# Substitutions in a minibinder against a B box-type domain-containing protein

The target is a B box-type domain-containing protein from Gammaproteobacteria, possibly a single domain of it.

Target sequence: MLNAIYEENCSNCKGDLECHFCRETLCEKCMIQAEGKHCCRPCSASIRNDKALVAYFVEWHRTANLGAITLLKPPILVVSEFKKGSLFSVAEFENENIIGSITLRSDGQSDAEAMDIDSGKALFTEYRILVNEREIEEFLTSLYASV

Starting minibinder: DDEEEDRRRRKRRRKRLKRIFYRPVLRMVRKAFIENPNARDKIEYLANQLYYEVRQLFKQEDLSDEELIKEFNKIYKKYSKKFNKIYEESKRRQ

This is the structural model for those sequences.
């Protein structure tokens, strides 16, 4: 299990901004600006299509030193058949004891799962909405360090 | 030494088999997340059930590899249908 679902979000936000879509209370730290609107992190995924994030994910994997972790194939940009205009990419990884995968979509949604091969138990099942390259780097670094 | 070496060989062989089964399982769950961005809770619930069934299958140490493959294919087909049902329901709501 990875640490911290919070990525500097306020748990009892006292801000004076509101999410354009769900009206959740926001501050400047937790607000995501997307398409000219102030959004909470979850709602930003409904309107964001940031193809550069997916390109960063692909490039990060191309240059990363993953040690004993093997990528089954290099991640590539994939045009989504399921959401018009969006991209995604998938990293499938293994080592001697672990098998897993990470997906990143251009709306920022990322799913990551890994399981221990011997026991069949999940090591982690993670979901994040990642909004910039720094968050992607931190998530991937932490995730691969945990296997 | 000879018994320990044989035990390690059997463990490595079974591990390769588990790897062969876990890859399509993870791909099925990943595909479900990609296809159904607004049905995460349903997908997580169903994925956990799938993982549980596959884990219980491998706990049956007296099954041959052929028997494991047959039982795994039954599990895989069952959950493929269940995930497809989520996909079809998701399409109707859009």
């Amino acid at each position: 299990m990875l640490n911290a679902i919070y990525e500097e979000n306020c748990s009892n936000c006292k801000g004076d901004l509101e999410c354009h879509f769900c009206r959740e209370t926001l501050c400047e730290k937790c607000m995501i600006q997307a398409e000219g609107k102030h959004c909470c992190r979850p709602c930003s995924a409904s309107i964001r299509n940031d193809k550069a994030l997916v390109a960063y994910f692909v490039e990060w994997h191309r240059t990363a030193n993953l040690g004993a972790i093997t990528l089954l194939k290099p991640p590539i940009l994939v045009v989504s058949e399921f959401k018009k205009g969006s991209l995604f990419s998938v990293a499938e990884f293994e080592n001697e004891n672990i098998i897993g995968s990470i997906t990143l979509r251009s709306d920022g949604q990322s799913d990551a799962e890994a399981m221990d091969i011997d026991s069949g138990k999940a090591l982690f099942t993670e979901y994040r909405i990642l909004v910039n390259e720094r968050e992607i780097e931190e998530f991937l670094t932490s995730l691969y360090a945990s296997v | 030494d000879d018994e320990e070496e044989d035990r390690r060989r059997r463990k490595r062989r079974r591990k390769r088999l588990k790897r062969i089964f876990y890859r399509p399982v993870l791909r099925m769950v990943r595909k479900a997340f990609i296809e159904n961005p607004n049905a995460r809770d349903k997908i997580e619930y169903l994925a956990n059930q799938l993982y549980y069934e596959v884990r219980q299958l491998f706990k049956q140490e007296d099954l041959s590899d052929e028997e494991l493959i047959k039982e795994f294919n039954k599990i895989y087909k069952k959950y493929s249908k269940k995930f497809n049902k989520i996909y079809e329901e998701s399409k109707r709501r859009q």

All structures and binding changes here are computational predictions, not experimental observations.

## The middle of the interface: target Ile99 and Met115

The Y51I substitution is predicted to spare affinity for the target. On binder helix 2, isoleucine rests against target Met115 as tyrosine did, suggesting that this contact needs no aromatic ring. The starting design remains the current lead.

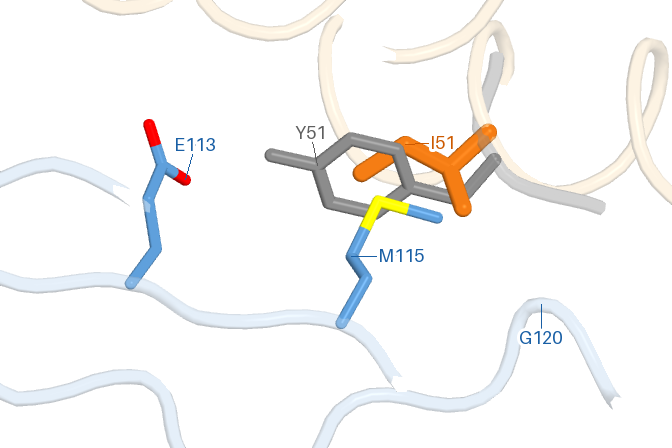
Y51I near target Glu113, Met115 and Gly120, with the old side chain in gray, the new one in orange and target residues in blue. In every panel, a dashed line is a polar contact in that particular model; the text follows the consensus of the predictions, so the two can differ.

The L26Y mutant, modelled with the target, is seemingly a weaker binder. Leu26, on binder helix 1, lies against target Ile99 and Gly100. Tyrosine keeps both, reaches Met115 and hydrogen-bonds to Ser101 and the Glu113 backbone. However, binder Lys15 loses its hydrogen bonds to target Glu96 and Asn97, so accommodating the ring may cost more elsewhere than it gains locally. The lead keeps leucine.

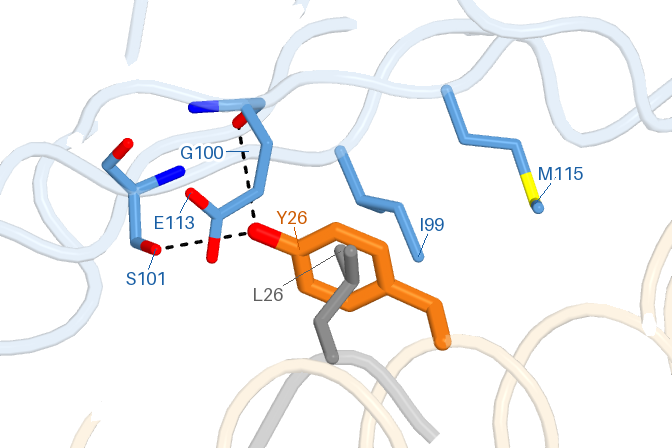
L26Y among target Ile99, Gly100, Ser101, Glu113 and Met115.

When L26V is applied, predicted binding weakens. Valine only grazes target Ile99, Ser101 and Glu113, and binder Tyr22 also loses touch with Ile99. With a larger and a smaller residue both set aside, leucine seems to have the size this spot accepts.

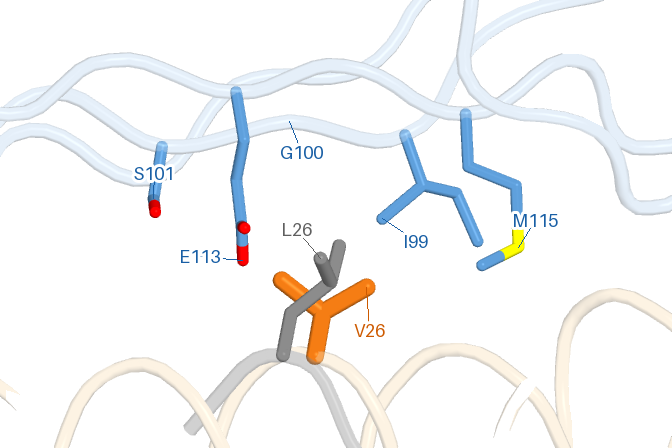
L26V beside target Ile99, Gly100, Ser101, Glu113 and Met115.

## Along helix 1: from target Asp118 to Phe82

With R23Y/I34V applied, binding is expected to fall. At binder position 23, a salt bridge to target Glu94 becomes a hydrogen bond. At 34, the shorter valine keeps target Phe88 and gains a backbone hydrogen bond to Arg105, but gives up Phe82 and Thr103. Either substitution could be responsible, and neither is kept.

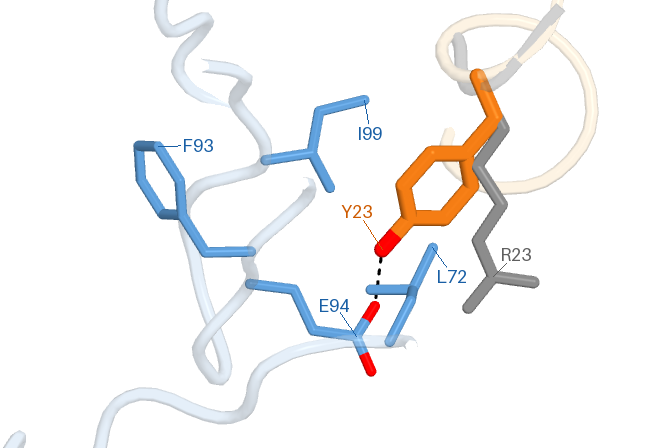
R23Y with target Leu72, Phe93, Glu94 and Ile99.

The K15E substitution compromises predicted affinity. Binder Lys15 ties two target loops together, hydrogen-bonding to Asn97 and the Glu96 backbone while forming a salt bridge with Asp118. Glutamate loses these links and places a negative charge beside Asp118, which probably repels it. Lysine stays.

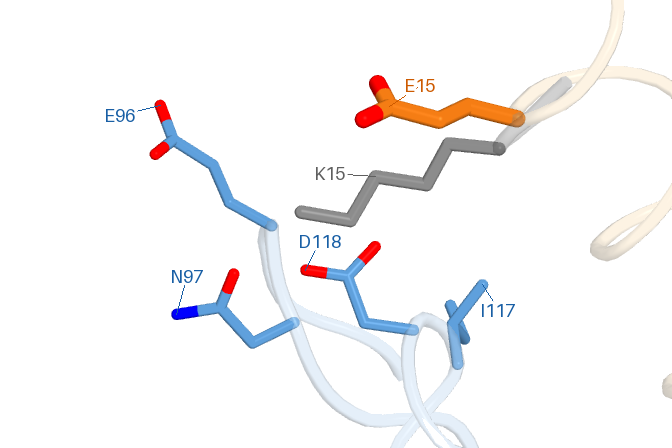
K15E near target Glu96, Asn97, Ile117 and Asp118.

The L26T/Y51E mutant is modelled as a far weaker binder and is dropped. It cannot be placed reliably on the target, so there are no new contacts to interpret. Both substitutions put more polar groups where the binder met hydrophobic side chains, target Ile99 and Met115. That is a plausible cost, though their shares cannot be separated.

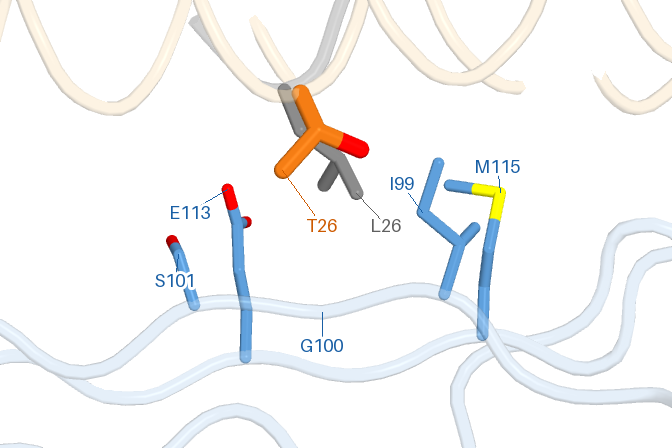
L26T with target Ile99, Gly100, Ser101, Glu113 and Met115.

When I34L is applied, binding is predicted to strengthen. Leucine retains the contacts with target Phe82, Phe88 and Thr103, and adds both packing and a backbone hydrogen bond with Arg105. Valine made that bond too, in a weaker double mutant, so the benefit may lie in reaching Arg105 without surrendering the rest of the patch. This mutant becomes the current lead.

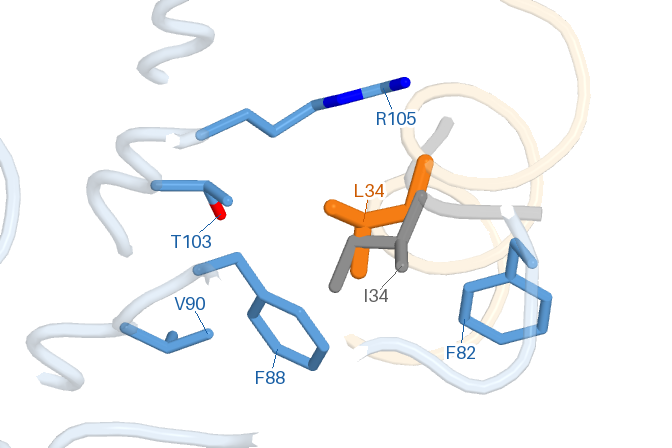
I34L among target Phe82, Phe88, Val90, Thr103 and Arg105.

With E35Q/L46A applied, computed binding is maintained. Binder residue 35 leans on target Phe82 whether it is an acid or an amide, and residue 46, on helix 2, has no lasting target contact in either form. Neither substitution is carried forward.

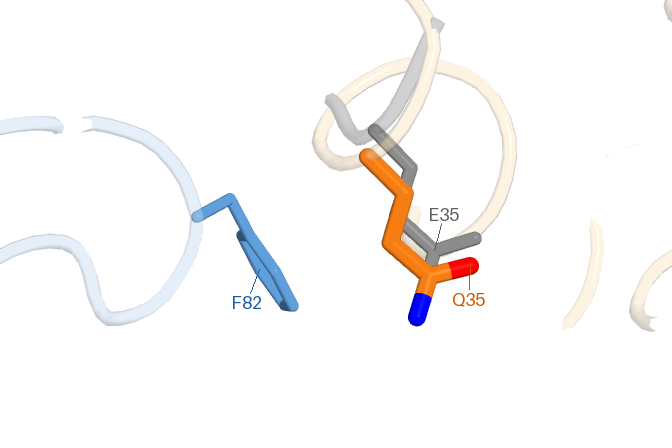
E35Q beside target Phe82.

## Around target Ile117 and Glu94

The Y22N substitution leaves predicted affinity about the same. Binder Tyr22 covers target Ile99, Met115, Ile117 and Gly120 and hydrogen-bonds to the Ile117 backbone, whereas asparagine touches only Met115. Binder Arg23 recovers the salt bridge to target Glu94 that it lost with I34L, which may compensate, or the ring may contribute less than its contacts suggest. The lead is unchanged.

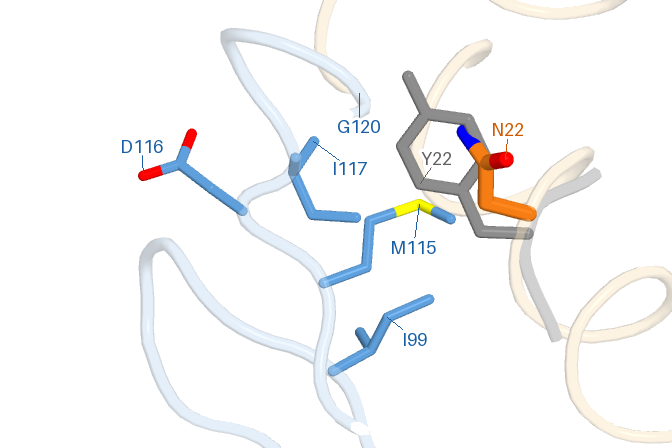
Y22N with target Ile99, Met115, Asp116, Ile117 and Gly120.

The K18H/R23H mutant appears weaker in the modelled complex and is set aside. Binder residue 18 shifts its hydrogen bond from the backbone of target Asp118 to that of Ile117. His23 bonds to target Glu94 but loses arginine's contact with Glu92 and its bonds to the Phe93 and Gly100 backbones. Histidine is shorter and mostly neutral, so lost reach or charge at either site could matter on this acidic surface.

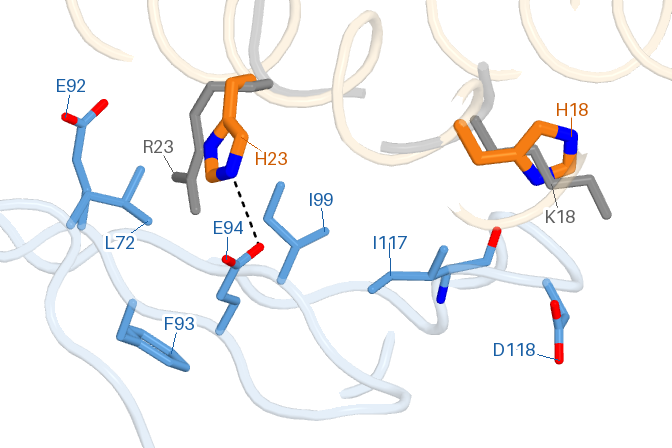
K18H/R23H near target Leu72, Glu92, Phe93, Glu94, Ile99, Ile117 and Asp118.

When L17I is applied, binding is expected to persist unchanged. Neither side chain at this helix 1 position engages the target consistently. Other contacts shuffle, notably those of binder Arg23, showing that such rearrangements need not signal a gain or loss. The lead keeps Leu17.

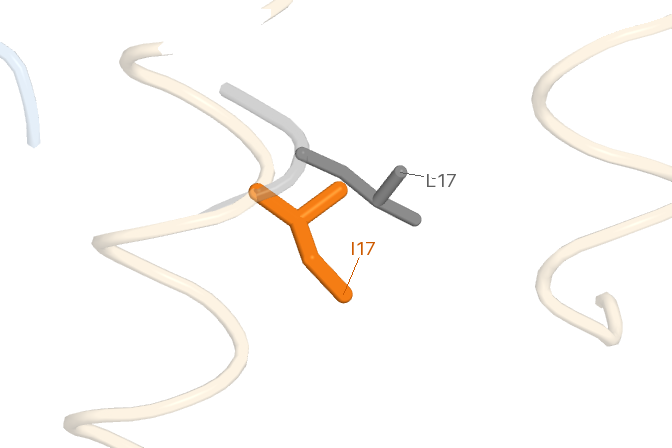
L17I, with no target residue close enough to be drawn.

With K18T applied, predicted binding is reduced. Binder Lys18 lies along target Ile117 and hydrogen-bonds to the Asp118 backbone, while threonine hardly reaches Ile117 and loses the bond. A long, positive side chain seems useful here, consistent with the histidine double mutant, and lysine is retained.

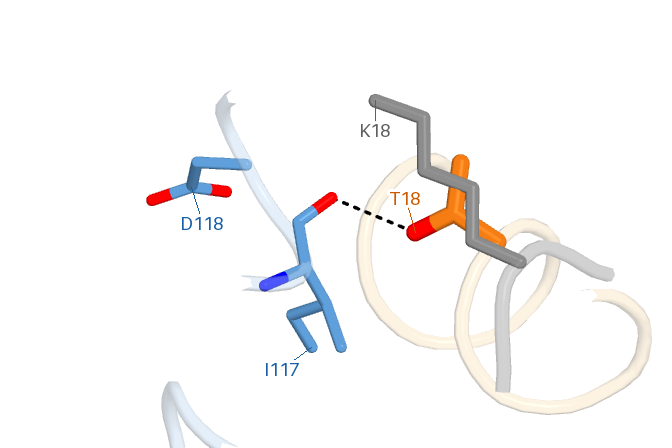
K18T beside target Ile117 and Asp118.

The R19K substitution is computed to preserve affinity. Lysine keeps the salt bridge to target Glu94 and the contact with Ile117, but lacks arginine's hydrogen bonds to the Asn95 and Glu96 backbones. Charge and reach may therefore matter more than those bonds. The lead stays as it is.

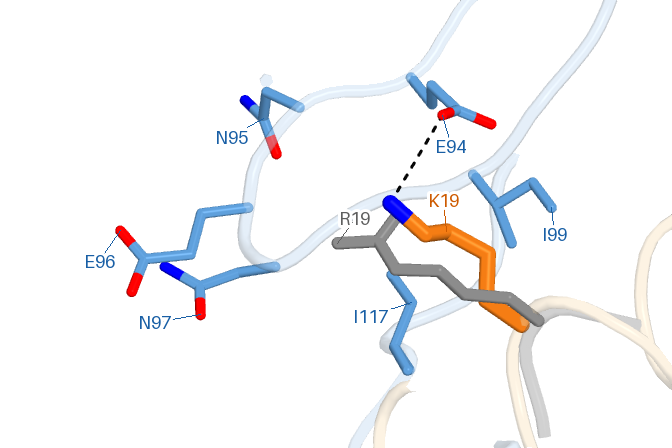
R19K with target Glu94, Asn95, Glu96 and Ile117.

## Target Glu92 and the surface near Gly120

The R27P/R55P mutant, modelled in complex, seems to bind more weakly. Binder residue 27 loses its salt bridge to target Glu92. Residue 55 still touches target Gly120, but no longer hydrogen-bonds to it or meets Ser119 and Lys121. Proline also lacks the backbone NH that helices use for hydrogen bonding, so lost contacts or strain in either helix could be the cause. Both arginines stay.

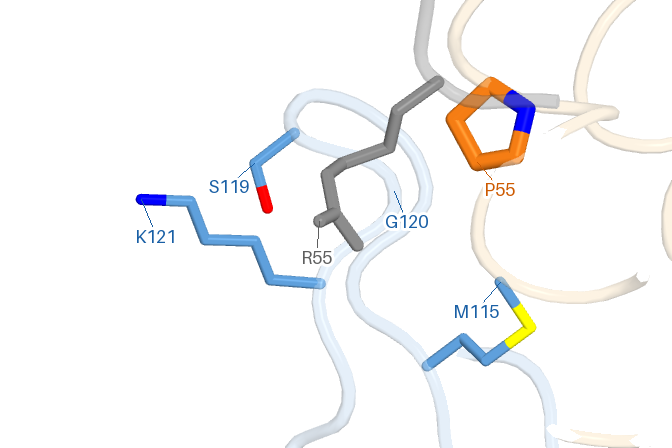
R55P near target Met115, Ser119, Gly120 and Lys121.

When Y22L is applied, modelled binding strengthens. Leucine holds target Ile99, Met115 and Ile117, giving up Gly120 and the hydrogen bond to Ile117. The salt bridge from binder Arg23 to target Glu94 returns, but it also did so in neutral and weaker mutants. More plausibly, leucine fits this hydrophobic patch more comfortably than tyrosine and covers it better than asparagine. The current lead now carries Y22L/I34L.

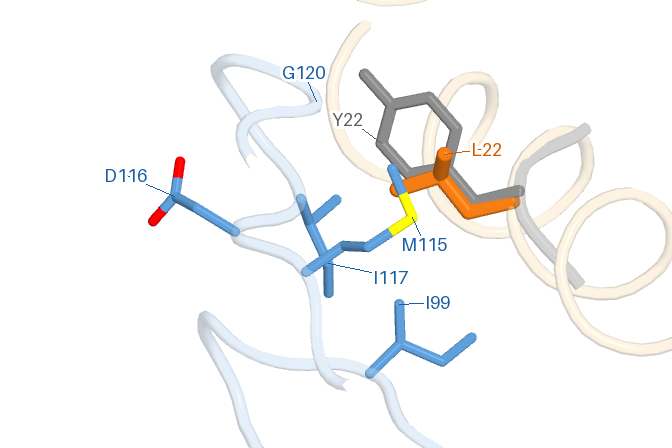
Y22L among target Ile99, Met115, Asp116, Ile117 and Gly120.

## The edge at target Phe82 and Asp111

With E35Q applied alone, binding is predicted to hold steady. Glutamine sits against target Phe82 as glutamate did, again suggesting that charge matters little at this binder position. The lead does not change.

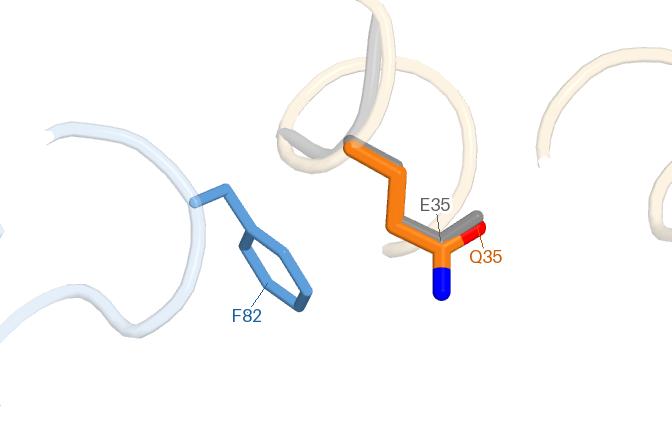
E35Q next to target Phe82.

The F33R/E35Q pair boosts predicted affinity. Binder Phe33 held a nonpolar ring against target Asp111. Arginine preserves that contact and the backbone hydrogen bond to target Arg105, and adds salt bridges to Asp111 and Glu113. Binder Gln35 stays on target Phe82. Because E35Q alone was neutral in the same lead, the gain probably comes from F33R matching the local charge. Both substitutions are carried forward.

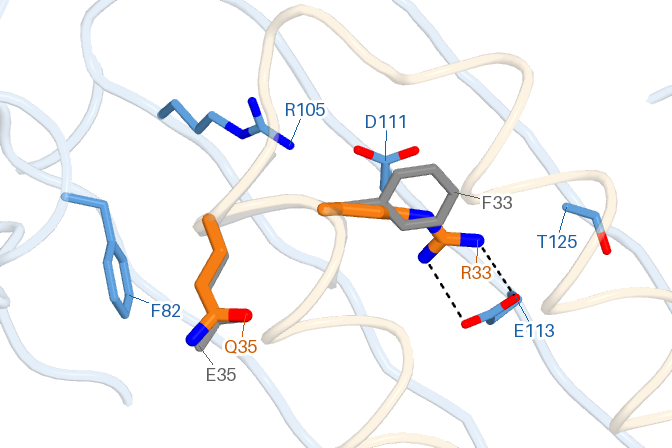
F33R/E35Q with target Phe82, Arg105, Asp111, Glu113 and Thr125.

## What the target wants at the interface

The best design overall carries Y22L/F33R/I34L/E35Q and is predicted to bind far better than the starting design.

Final sequence: DDEEEDRRRRKRRRKRLKRIFLRPVLRMVRKARLQNPNARDKIEYLANQLYYEVRQLFKQEDLSDEELIKEFNKIYKKYSKKFNKIYEESKRRQ

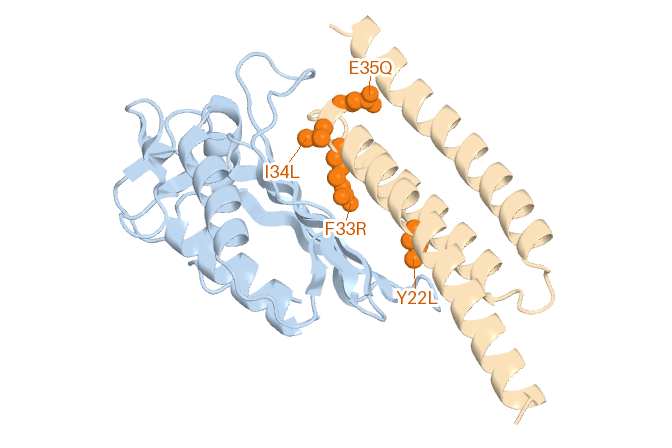
The whole final complex, with the target in pale blue, the binder in pale orange and side chains that differ from the start as orange spheres.

The predictions favor a binder whose helix 1 lays leucines on the target's hydrophobic patches: Leu22 on target Ile99 and Ile117, Leu26 on Ile99, Gly100 and Met115, and Leu34 on Phe82 and Phe88. Fit seems to matter more than the sheer extent of contact.

Around these, they favor long, positive side chains. Binder Lys15 and Lys18 hold the target's Asp118 loop, arginine or lysine at 19 pairs with target Glu94, and binder Arg33 bridges target Asp111 and Glu113. Binder Arg23, Arg27 and Arg55 also look worth keeping, although they were changed only in double mutants. Binder positions 17, 35 and 46 tolerate the substitutions tried, and 51 accepts isoleucine.

The predictions disfavor an acid at binder position 15, a short side chain at 18, and tyrosine or valine at 26. With less certainty about the individual sites, they also argue against making 26 and 51 polar together and against prolines in the contacting helices.